The target is a RidA/YER057c/UK114 superfamily protein from unclassified Deltaproteobacteria.

Target sequence: MKLQILETQGVTKPQGLYNHAISVSAGRMLYIAGQVAIDENNQLIGSGDFNAQMDQVFKNLGNILANADAGFDSVVKFTTYLTRSQDLSAFYEKRAEIFADIYRDGRYPINTLVVIDQLAREEWLIEIEAVAALP

Starting nanobody, numbered sequentially along the chain: QVQLQESGGGLVQAGGSLRLSCAASGSISDFDLMGWYRQAPGKQRELLASIFSDGKTSYADSVKDRFTISRDNAKNTVYLQINSLKPEDTAVYYCNSFRLYTSDDYALYWGQGTQVTVSS

Predicted structure:
């Protein structure tokens, strides 16, 4: 599998580390359902604690990828749902910390982030779905 | 590059009050969000209060009755008024500023922190 950053014109210039699009050649695509801060025992982790919930969401994503004999380096796109605008800076800071450990070459998956009124449960502060590309 | 500097911390008796300041080297009206956090030794950093570009505020449940965030755009300063202080409020207090350009393109700046120590 090969990921290539697509050069773009006619759109805004990035203010930081950002890419508008990636191109990937893949044998298979893995679509991962949105993950929330629920552990394998169906228990909420980190009630009221955004950072704890985000850690659990990434743990769930990592476990799903591992069951497909893959890792986070196979992810091409995340779609991120937050429920509280005050959590925006915490999301990007923690994502940068997580991604520095995972994506050491600096090629991050692209992302869509929205802040919505509520997830399916009020206590869920974050949900992330993902698309991965496999050989 | 924006620099943030917190001040106004110090030693205070339980029940007392402090006003923390976060002075920015540039215009704070350019940020979507500014916040106050604290971190006690051995604990994770905790979001306390936020102020948005439109002036809306939000607070953590643990502090919403005692803490007030405000700003002065002319002075490029955000404030945290912390009242009815308890020994549990002892921590280093940090401010940050955040601007989002796209879902993956953002600017985030942190101050160096100011120590608040509440004696019983």
């Amino acid at each position: 599998m090969k990921l290539q950053i697509l050069e773009t014109q006619g759109v805004t210039k990035p203010q930081g580390l950002y890419n508008h699009a990636i191109s990937v050649s893949a044998g298979r695509m893995l679509y991962i359902a949105g993950q929330v801060a629920i552990d394998e025992n169906n228990q909420l982790i980190g009630s009221g604690d955004f950072n704890a919930q985000m850690d659990q969401v990434f743990k769930n994503l990592g476990n799903i990828l591992a069951n497909a004999d893959a890792g986070f380096d196979s992810v091409v796109k995340f779609t991120t749902y937050l429920t509280r605008s005050q959590d925006l800076s915490a999301f990007y800071e923690k994502r940068a910390e997580i991604f520095a450990d995972i994506y050491r070459d600096g090629r991050y998956p692209i992302n869509t982030l929205v802040v919505i009124d509520q997830l399916a449960r009020e206590e869920w502060l974050i949900e992330i779905e993902a698309v991965a590309a496999l050989p | 590059q924006v620099q943030l500097q917190e001040s106004g911390g110090g030693l205070v008796q339980a029940g007392g009050s402090l006003r923390l300041s976060c002075a920015a080297s540039g215009s704070i009206s350019d940020f979507d969000l500014m916040g106050w956090y604290r971190q006690a030794p051995g604990k994770q950093r905790e979001l306390l209060a936020s102020i948005f570009s439109d002036g809306k505020t939000s607070y953590a449940d643990s502090v919403k009755d005692r803490f007030t965030i405000s700003r002065d755009n002319a002075k490029n300063t955000v404030y945290l008024q912390i009242n009815s202080l308890k020994p549990e409020d002892t921590a280093v207090y940090y401010c940050n500023s955040f601007r989002l350009y796209t879902s993956d393109d953002y600017a985030l700046y942190w101050g160096q922190g100011t120590q608040v120590t509440v004696s019983s």

All structures and outcomes here are computed rather than measured, so every statement about binding is a prediction from a modeled interface.

## Trial 1: Across the three loops

Q: What happens when the binder changes leucine 33 to phenylalanine, phenylalanine 52 to tyrosine, leucine 100 to isoleucine and tyrosine 101 to leucine?

A: Predicted binding is greatly reduced. In the starting design, binder Leu33 rests on target Gln86, binder Phe52 on target Ser85 and Gln86, and binder Leu100 on target Tyr92, while binder Tyr101 only grazes target Gln15. The variant cannot be placed reliably, so no single replacement can be blamed. The starting design remains the baseline.

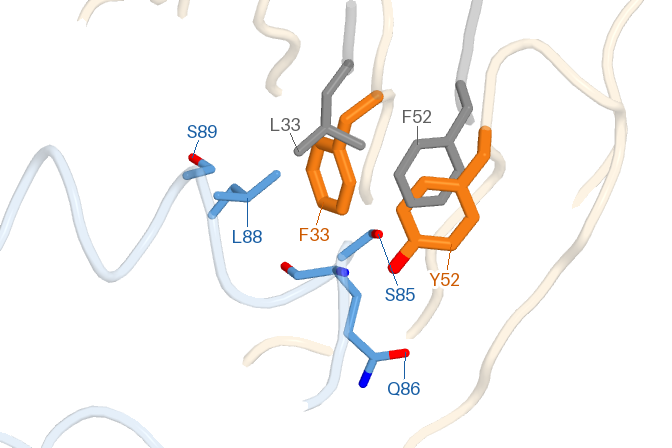
Phenylalanine 52 to tyrosine and leucine 33 to phenylalanine near target Ser85, Gln86 and Ser89, with old side chains gray, new ones orange and target residues blue. Each close-up shows one of several predicted models, with close polar atoms joined by dashes; the discussion ignores those that don't recur across predictions.

## Trial 2: Along CDR3

Q: How does the binder fare with asparagine 96 to lysine, tyrosine 101 to phenylalanine, aspartate 105 to glycine and tyrosine 106 to phenylalanine?

A: Predicted binding is sharply reduced, and the baseline stays. Binder Asn96 and Tyr101 have only marginal contacts, but binder Asp105 hydrogen-bonds to the backbone of target Gln15 and Gly16, and binder Tyr106 lies against target Tyr92. Glycine has no side chain to offer that target loop. This may contribute, though the variant yields no dependable arrangement to inspect.

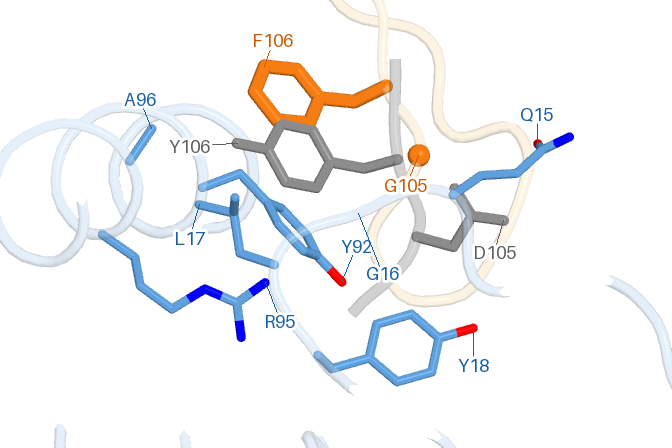
Aspartate 105 to glycine and tyrosine 106 to phenylalanine, with target Gln15, Gly16, Tyr18 and Tyr92.

## Trial 3: Position 103

Q: What does changing the binder's serine 103 to glutamate do?

A: It improves predicted binding. Like the serine, binder Glu103 makes a backbone hydrogen bond to target Tyr92. It also lies against target Thr112 and Leu113 and hydrogen-bonds to the Leu113 backbone. The longer side chain appears to reach a strand that serine is too short to engage. Glu103 enters the baseline.

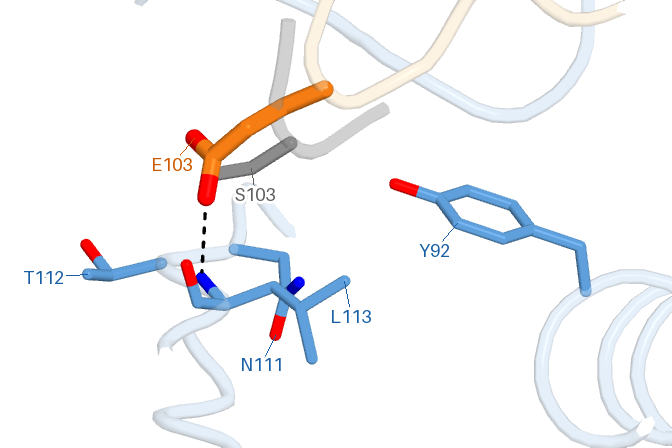
Serine 103 to glutamate, with target Tyr92, Thr112 and Leu113.

## Trial 4: Position 108

Q: What follows from leucine 108 to methionine in the binder?

A: Predicted binding is reduced. Binder Leu108 touches target Glu93, whereas the methionine touches both Glu93 and Ser89, and binder Asn96 gains a hydrogen bond to target Ser89. These added contacts do not explain the decline. The baseline keeps leucine.

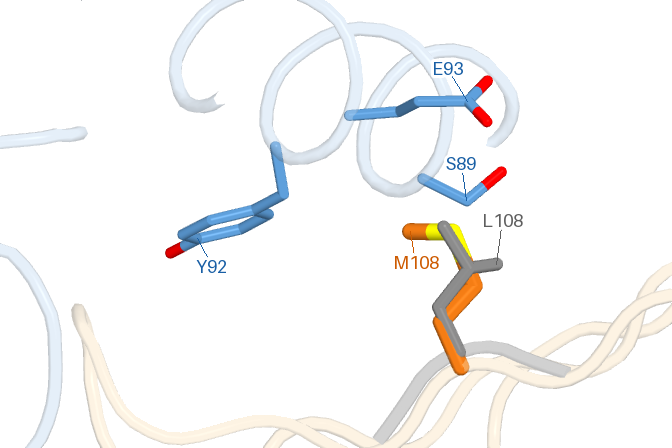
Leucine 108 to methionine beside target Ser89, Tyr92 and Glu93.

## Trial 5: Smaller side chains

Q: What if the binder takes serine 50 to glycine, phenylalanine 52 to leucine, tyrosine 106 to alanine and leucine 108 to valine?

A: Predicted binding is heavily reduced, with no credible placement on the target. Binder Ser50 contributes little contact, but the other replacements shrink side chains that cover target Ser85, Gln86, Tyr92 and Glu93. Trimming them together plausibly removes too much packing surface. The baseline stands.

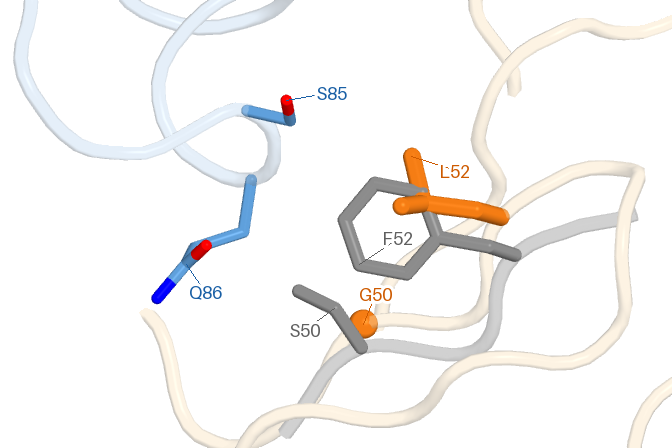
Phenylalanine 52 to leucine and serine 50 to glycine near target Ser85 and Gln86.

## Trial 6: Position 106

Q: How does the binder respond to tyrosine 106 to glutamate?

A: This replacement alone greatly reduces predicted binding and leaves the complex uncertain. Binder Tyr106 sits against target Tyr92, on a helix. Glutamate exchanges a broad aromatic surface for a flexible, charged one, which probably suits that neighbor poorly. Tyr106 stays in the baseline.

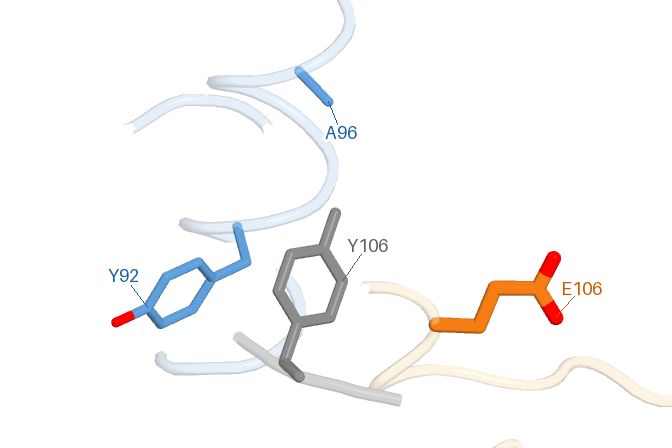
Tyrosine 106 to glutamate, laid onto the earlier design's pose, with target Tyr92 and Ala96.

## Trial 7: Position 33

Q: What is the effect of leucine 33 to histidine in the binder's CDR1?

A: Predicted binding is reduced. Histidine still touches target Gln86, but binder Phe52 loses target Ser85, and binder Leu108 shifts from target Glu93 to Ser89. The rigid, polar ring may disturb the packing around it. The baseline retains Leu33.

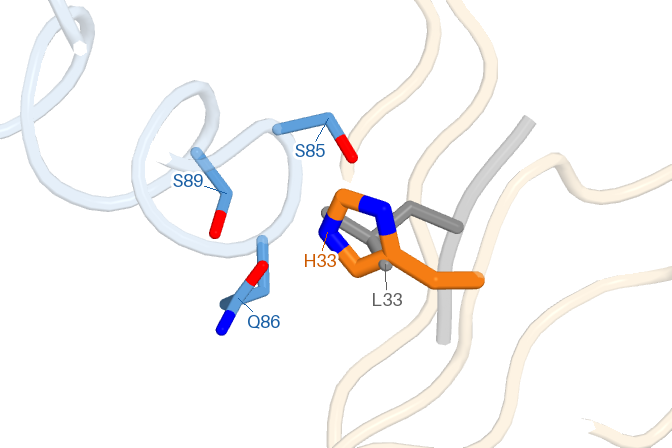
Leucine 33 to histidine beside target Ser85, Gln86 and Ser89.

## Trial 8: Positions 98 and 104

Q: What comes of pairing phenylalanine 98 to leucine with aspartate 104 to glutamate in the binder?

A: The pair improves predicted binding. Binder Leu98 keeps the ring's contacts with target Leu88 and Tyr92 but lets go of Ser89. Binder Glu104 preserves the salt bridge to target Arg95 and the contact with Tyr18, while trading hydrogen bonds to the Leu17 and Tyr18 backbone for one to Asn111.

Next door, binder Asp105 gains hydrogen bonds to target Tyr18 and the backbone of Gln15 and Gly16. These may outweigh the lost links from binder Tyr37 to target Ser89 and from binder Glu103 to target Thr112. Both replacements join the baseline, with neither credited alone.

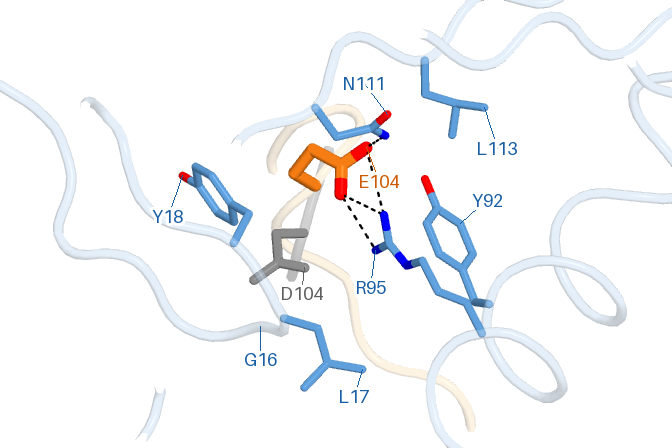
Aspartate 104 to glutamate among target Leu17, Tyr18, Arg95 and Asn111.

## Trial 9: Position 98

Q: What happens with leucine 98 to aspartate in the binder?

A: Predicted binding is severely reduced, and no trustworthy complex emerges. Binder Leu98 meets a nonpolar patch formed by target Leu88 and Tyr92. Burying a carboxylate there would probably cost it its surrounding water with little in return. Leucine remains in the baseline.

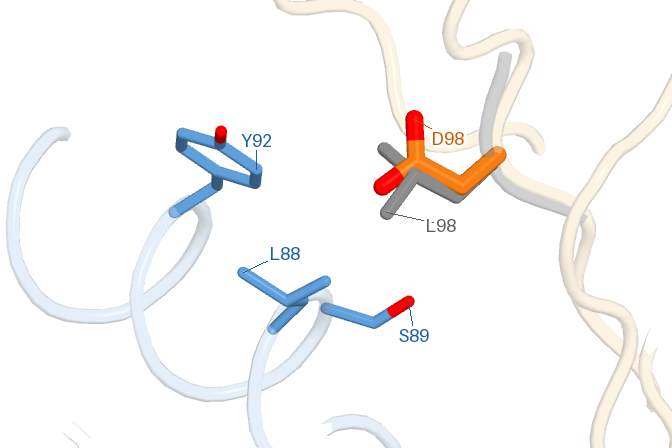
Leucine 98 to aspartate, laid onto the earlier design's pose, with target Leu88, Ser89 and Tyr92.

## Trial 10: Positions 52 and 105

Q: How do phenylalanine 52 to leucine and aspartate 105 to asparagine affect the binder?

A: Together they reduce predicted binding. Binder Leu52 keeps target Ser85 but loses Gln86, although binder Ser58 picks up a hydrogen bond to that glutamine. Binder Asn105 merely touches target Gln15, without the aspartate's hydrogen bonds to Gln15, Gly16 and Tyr18. A neutral amide is a weaker partner for backbone NH groups, but either replacement could be responsible. The baseline is kept.

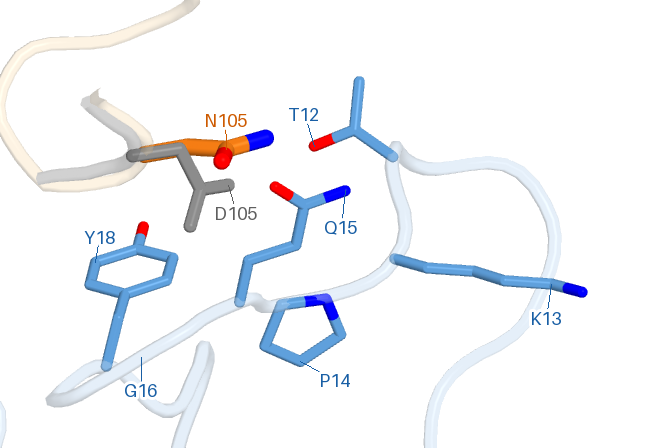
Aspartate 105 to asparagine beside target Gln15, Gly16 and Tyr18.

## Trial 11: CDR2 and CDR3

Q: What results when the binder combines serine 58 to aspartate, arginine 99 to lysine, glutamate 104 to asparagine and leucine 108 to methionine?

A: Predicted binding is improved. Binder Asp58 hydrogen-bonds to and rests against target Gln86, which the serine scarcely reached. Binder position 99 has no lasting target contact either way. Binder Asn104 gives up the salt bridge to target Arg95 but stays on Tyr18 and bonds to both the side chain and backbone of Asn111. Binder Met108 extends the leucine's contact with target Ser89 to Tyr92 and Glu93.

Hydrogen bonds also appear from binder Arg45 to target Asn51, through backbone, and from binder Asn96 to target Ser89. The whole set becomes the baseline. Since Met108 alone was unfavorable in trial 4, either its value depends on context or the other replacements offset it.

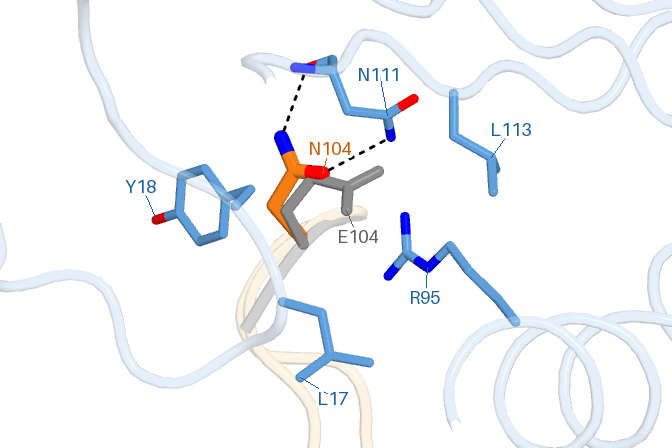
Glutamate 104 to asparagine among target Tyr18, Arg95 and Asn111.

## Trial 12: CDR2 and position 105

Q: What if the binder has serine 50 to threonine, phenylalanine 52 to isoleucine, aspartate 58 to asparagine and aspartate 105 to leucine?

A: Predicted binding is greatly reduced. Binder Thr50 gains contact with target Gln86, but binder Ile52 only brushes target Ser85, and binder Asn58 loses the hydrogen bond to target Gln86. Binder Leu105 touches target Gln15 yet cannot reproduce the aspartate's hydrogen bonds. The link from binder Arg45 to target Asn51 also disappears. These losses probably add up, and the baseline holds.

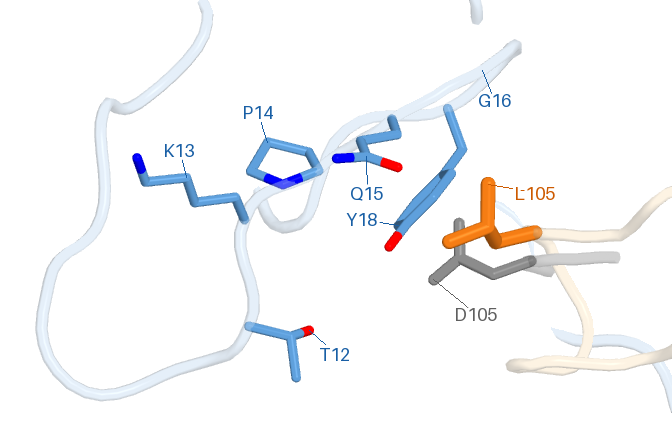
Aspartate 105 to leucine near target Gln15, Gly16 and Tyr18.

## Trial 13: Position 98 again

Q: What does leucine 98 to valine do in the binder?

A: It sharply reduces predicted binding. Binder Val98 touches target Ser89 and no longer reaches Leu88 or Tyr92. Phenylalanine and leucine both span that patch, so the position seems to need length as well as nonpolar character. The baseline keeps Leu98.

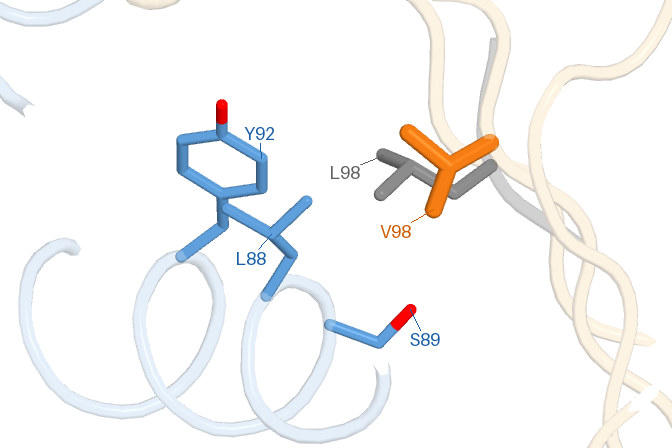
Leucine 98 to valine beside target Leu88, Ser89 and Tyr92.

## Trial 14: Position 52

Q: How does the binder fare with phenylalanine 52 to tyrosine on its own?

A: Predicted binding is essentially unchanged. Binder Tyr52 hydrogen-bonds to target Ser85 and Gln86 where phenylalanine packed against them, while binder Asp58 loses its bond to target Gln86. The gains and losses appear to cancel. The baseline keeps Phe52.

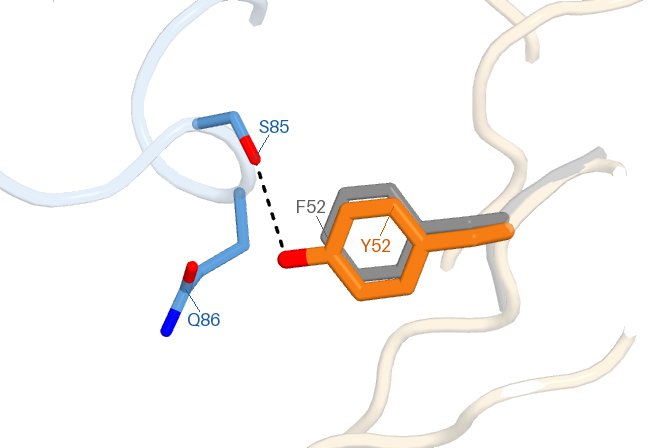
Phenylalanine 52 to tyrosine beside target Ser85 and Gln86.

## Trial 15: CDR2 and position 106

Q: What follows from serine 50 to glycine, phenylalanine 52 to isoleucine, aspartate 58 to glutamine and tyrosine 106 to glutamate in the binder?

A: Predicted binding is heavily reduced. Binder Gly50 has no stable target contact, and binder Ile52 hardly reaches target Ser85. Binder Gln58 stays against target Gln86, now bonding to its backbone. Binder Glu106 still touches target Tyr92 and adds a salt bridge to Arg95, which apparently cannot offset the loss of aromatic rings, consistent with trial 6. The baseline stays.

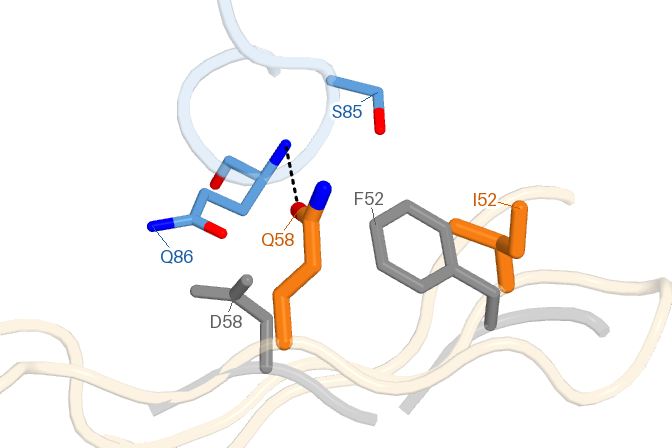
Aspartate 58 to glutamine and phenylalanine 52 to isoleucine, with target Ser85 and Gln86.

## Trial 16: Positions 52 and 103 to 105

Q: What happens when the binder takes phenylalanine 52 to leucine, glutamate 103 to serine, asparagine 104 to aspartate and aspartate 105 to glutamine?

A: Predicted binding is severely reduced. Binder Leu52 and Leu47 lose target Gln86, and binder Arg45 loses target Asn51. Binder Ser103 only skims target Tyr92, Thr112 and Leu113. Binder Asp104 restores the salt bridge to target Arg95, while binder Gln105 bonds to target Thr12 and the Gln15 backbone but drops the bonds to Gly16 and Tyr18. Undoing trial 3 likely contributes, though nothing is isolated here. The baseline stands.

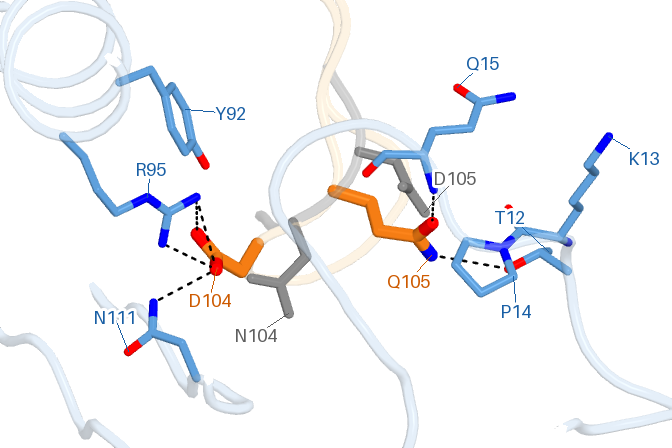
Aspartate 105 to glutamine and asparagine 104 to aspartate, with target Thr12, Gln15, Arg95 and Asn111.

## Trial 17: Positions 50, 98, 104 and 106

Q: How does the binder respond to serine 50 to aspartate, leucine 98 to valine, asparagine 104 to phenylalanine and tyrosine 106 to leucine?

A: Predicted binding is greatly reduced, and the variant finds no reliable placement. Binder Val98 was already costly alone. In addition, binder Phe104 lacks the amide that bonds to target Asn111, binder Leu106 removes a ring from beside target Tyr92, and binder Asp50 puts a charge near target Gln86. Their separate effects are unknown, and none enters the baseline.

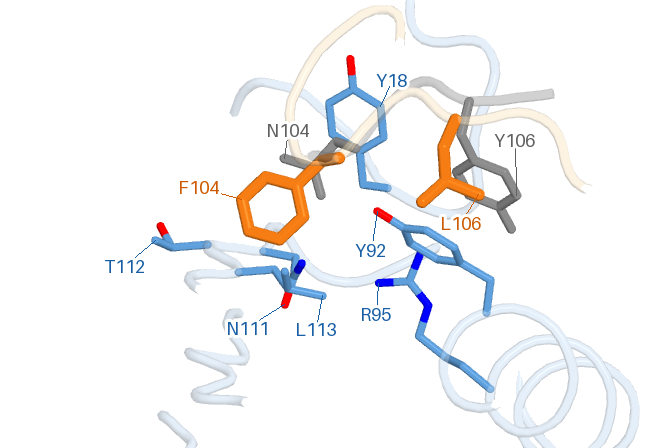
Asparagine 104 to phenylalanine and tyrosine 106 to leucine, laid onto the earlier design's pose, with target Tyr18, Tyr92 and Asn111.

## Trial 18: Within CDR3

Q: What comes of leucine 98 to isoleucine, glutamate 103 to aspartate, aspartate 105 to glutamine and tyrosine 106 to lysine in the binder?

A: Predicted binding is sharply reduced, and the complex is too uncertain to read. Binder Leu98, Glu103 and Tyr106 all engage target Tyr92, while binder Asp105 holds the target loop around Gln15. Changing shape, reach and charge together may disrupt both sites. The baseline is retained.

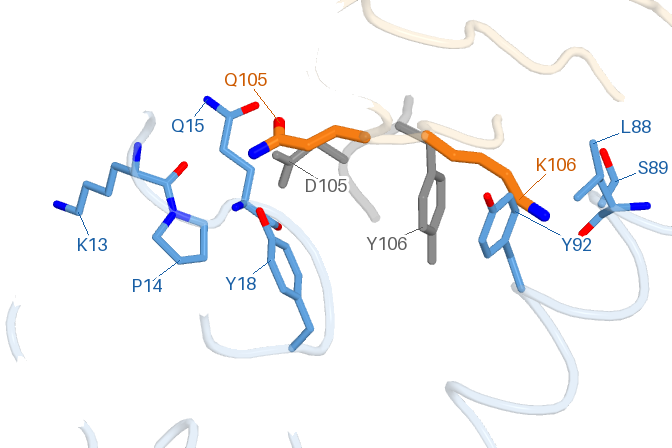
Aspartate 105 to glutamine and tyrosine 106 to lysine, laid onto the earlier design's pose, with target Gln15, Tyr18 and Tyr92.

## The resulting design

The best design overall comes from trial 11. Its predicted binding is greatly improved over the start, and its interface is modeled with confidence. It differs from the starting binder by Asp58, Leu98, Lys99, Glu103, Asn104 and Met108.

Final sequence: QVQLQESGGGLVQAGGSLRLSCAASGSISDFDLMGWYRQAPGKQRELLASIFSDGKTDYADSVKDRFTISRDNAKNTVYLQINSLKPEDTAVYYCNSLKLYTENDYAMYWGQGTQVTVSS

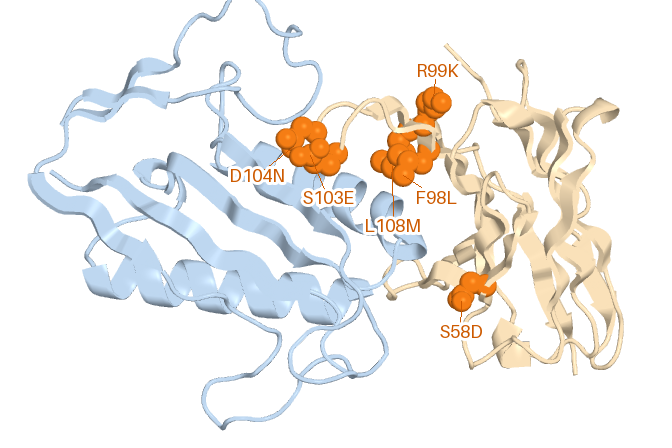
The whole final complex, with the target pale blue, the binder pale orange and side chains that differ from the start as orange spheres.

## What this target wants

The predictions favor nonpolar packing around target Leu88 and Tyr92, supplied by binder Leu98, Leu100 and Tyr106. Binder position 98 needs a hydrophobic side chain with enough reach, such as leucine or phenylalanine, and position 106 appears to prefer its tyrosine. Binder Met108 also covers this helix, though it succeeds only in combination.

Beside that patch, the predictions favor polar CDR3 residues. Binder Glu103, which reaches target Leu113, is the only improvement traced to a single replacement. Binder position 104 accommodates aspartate, glutamate or asparagine near target Tyr18 and Asn111, and its salt bridge to target Arg95 is dispensable. Binder Asp105 suits the backbone of target Gln15 and Gly16, and every variant replacing it fares worse, although each carries other changes.

Around target Ser85 and Gln86, the favored binder has Leu33, phenylalanine or tyrosine at 52, and Asp58 as a hydrogen-bond partner. Its framework adds support, with Gln44 bonding to target Asp55 and Lys94, Leu47 resting on target Gln86, and Arg45 and Trp110 engaging target Glu93.

In the binder, the predictions argue against aspartate or valine at 98, glutamate at 106, histidine at 33 and, less certainly, aliphatic side chains at 52. They also suggest that a new salt bridge or an extra contact is not enough to justify giving up well-fitted packing.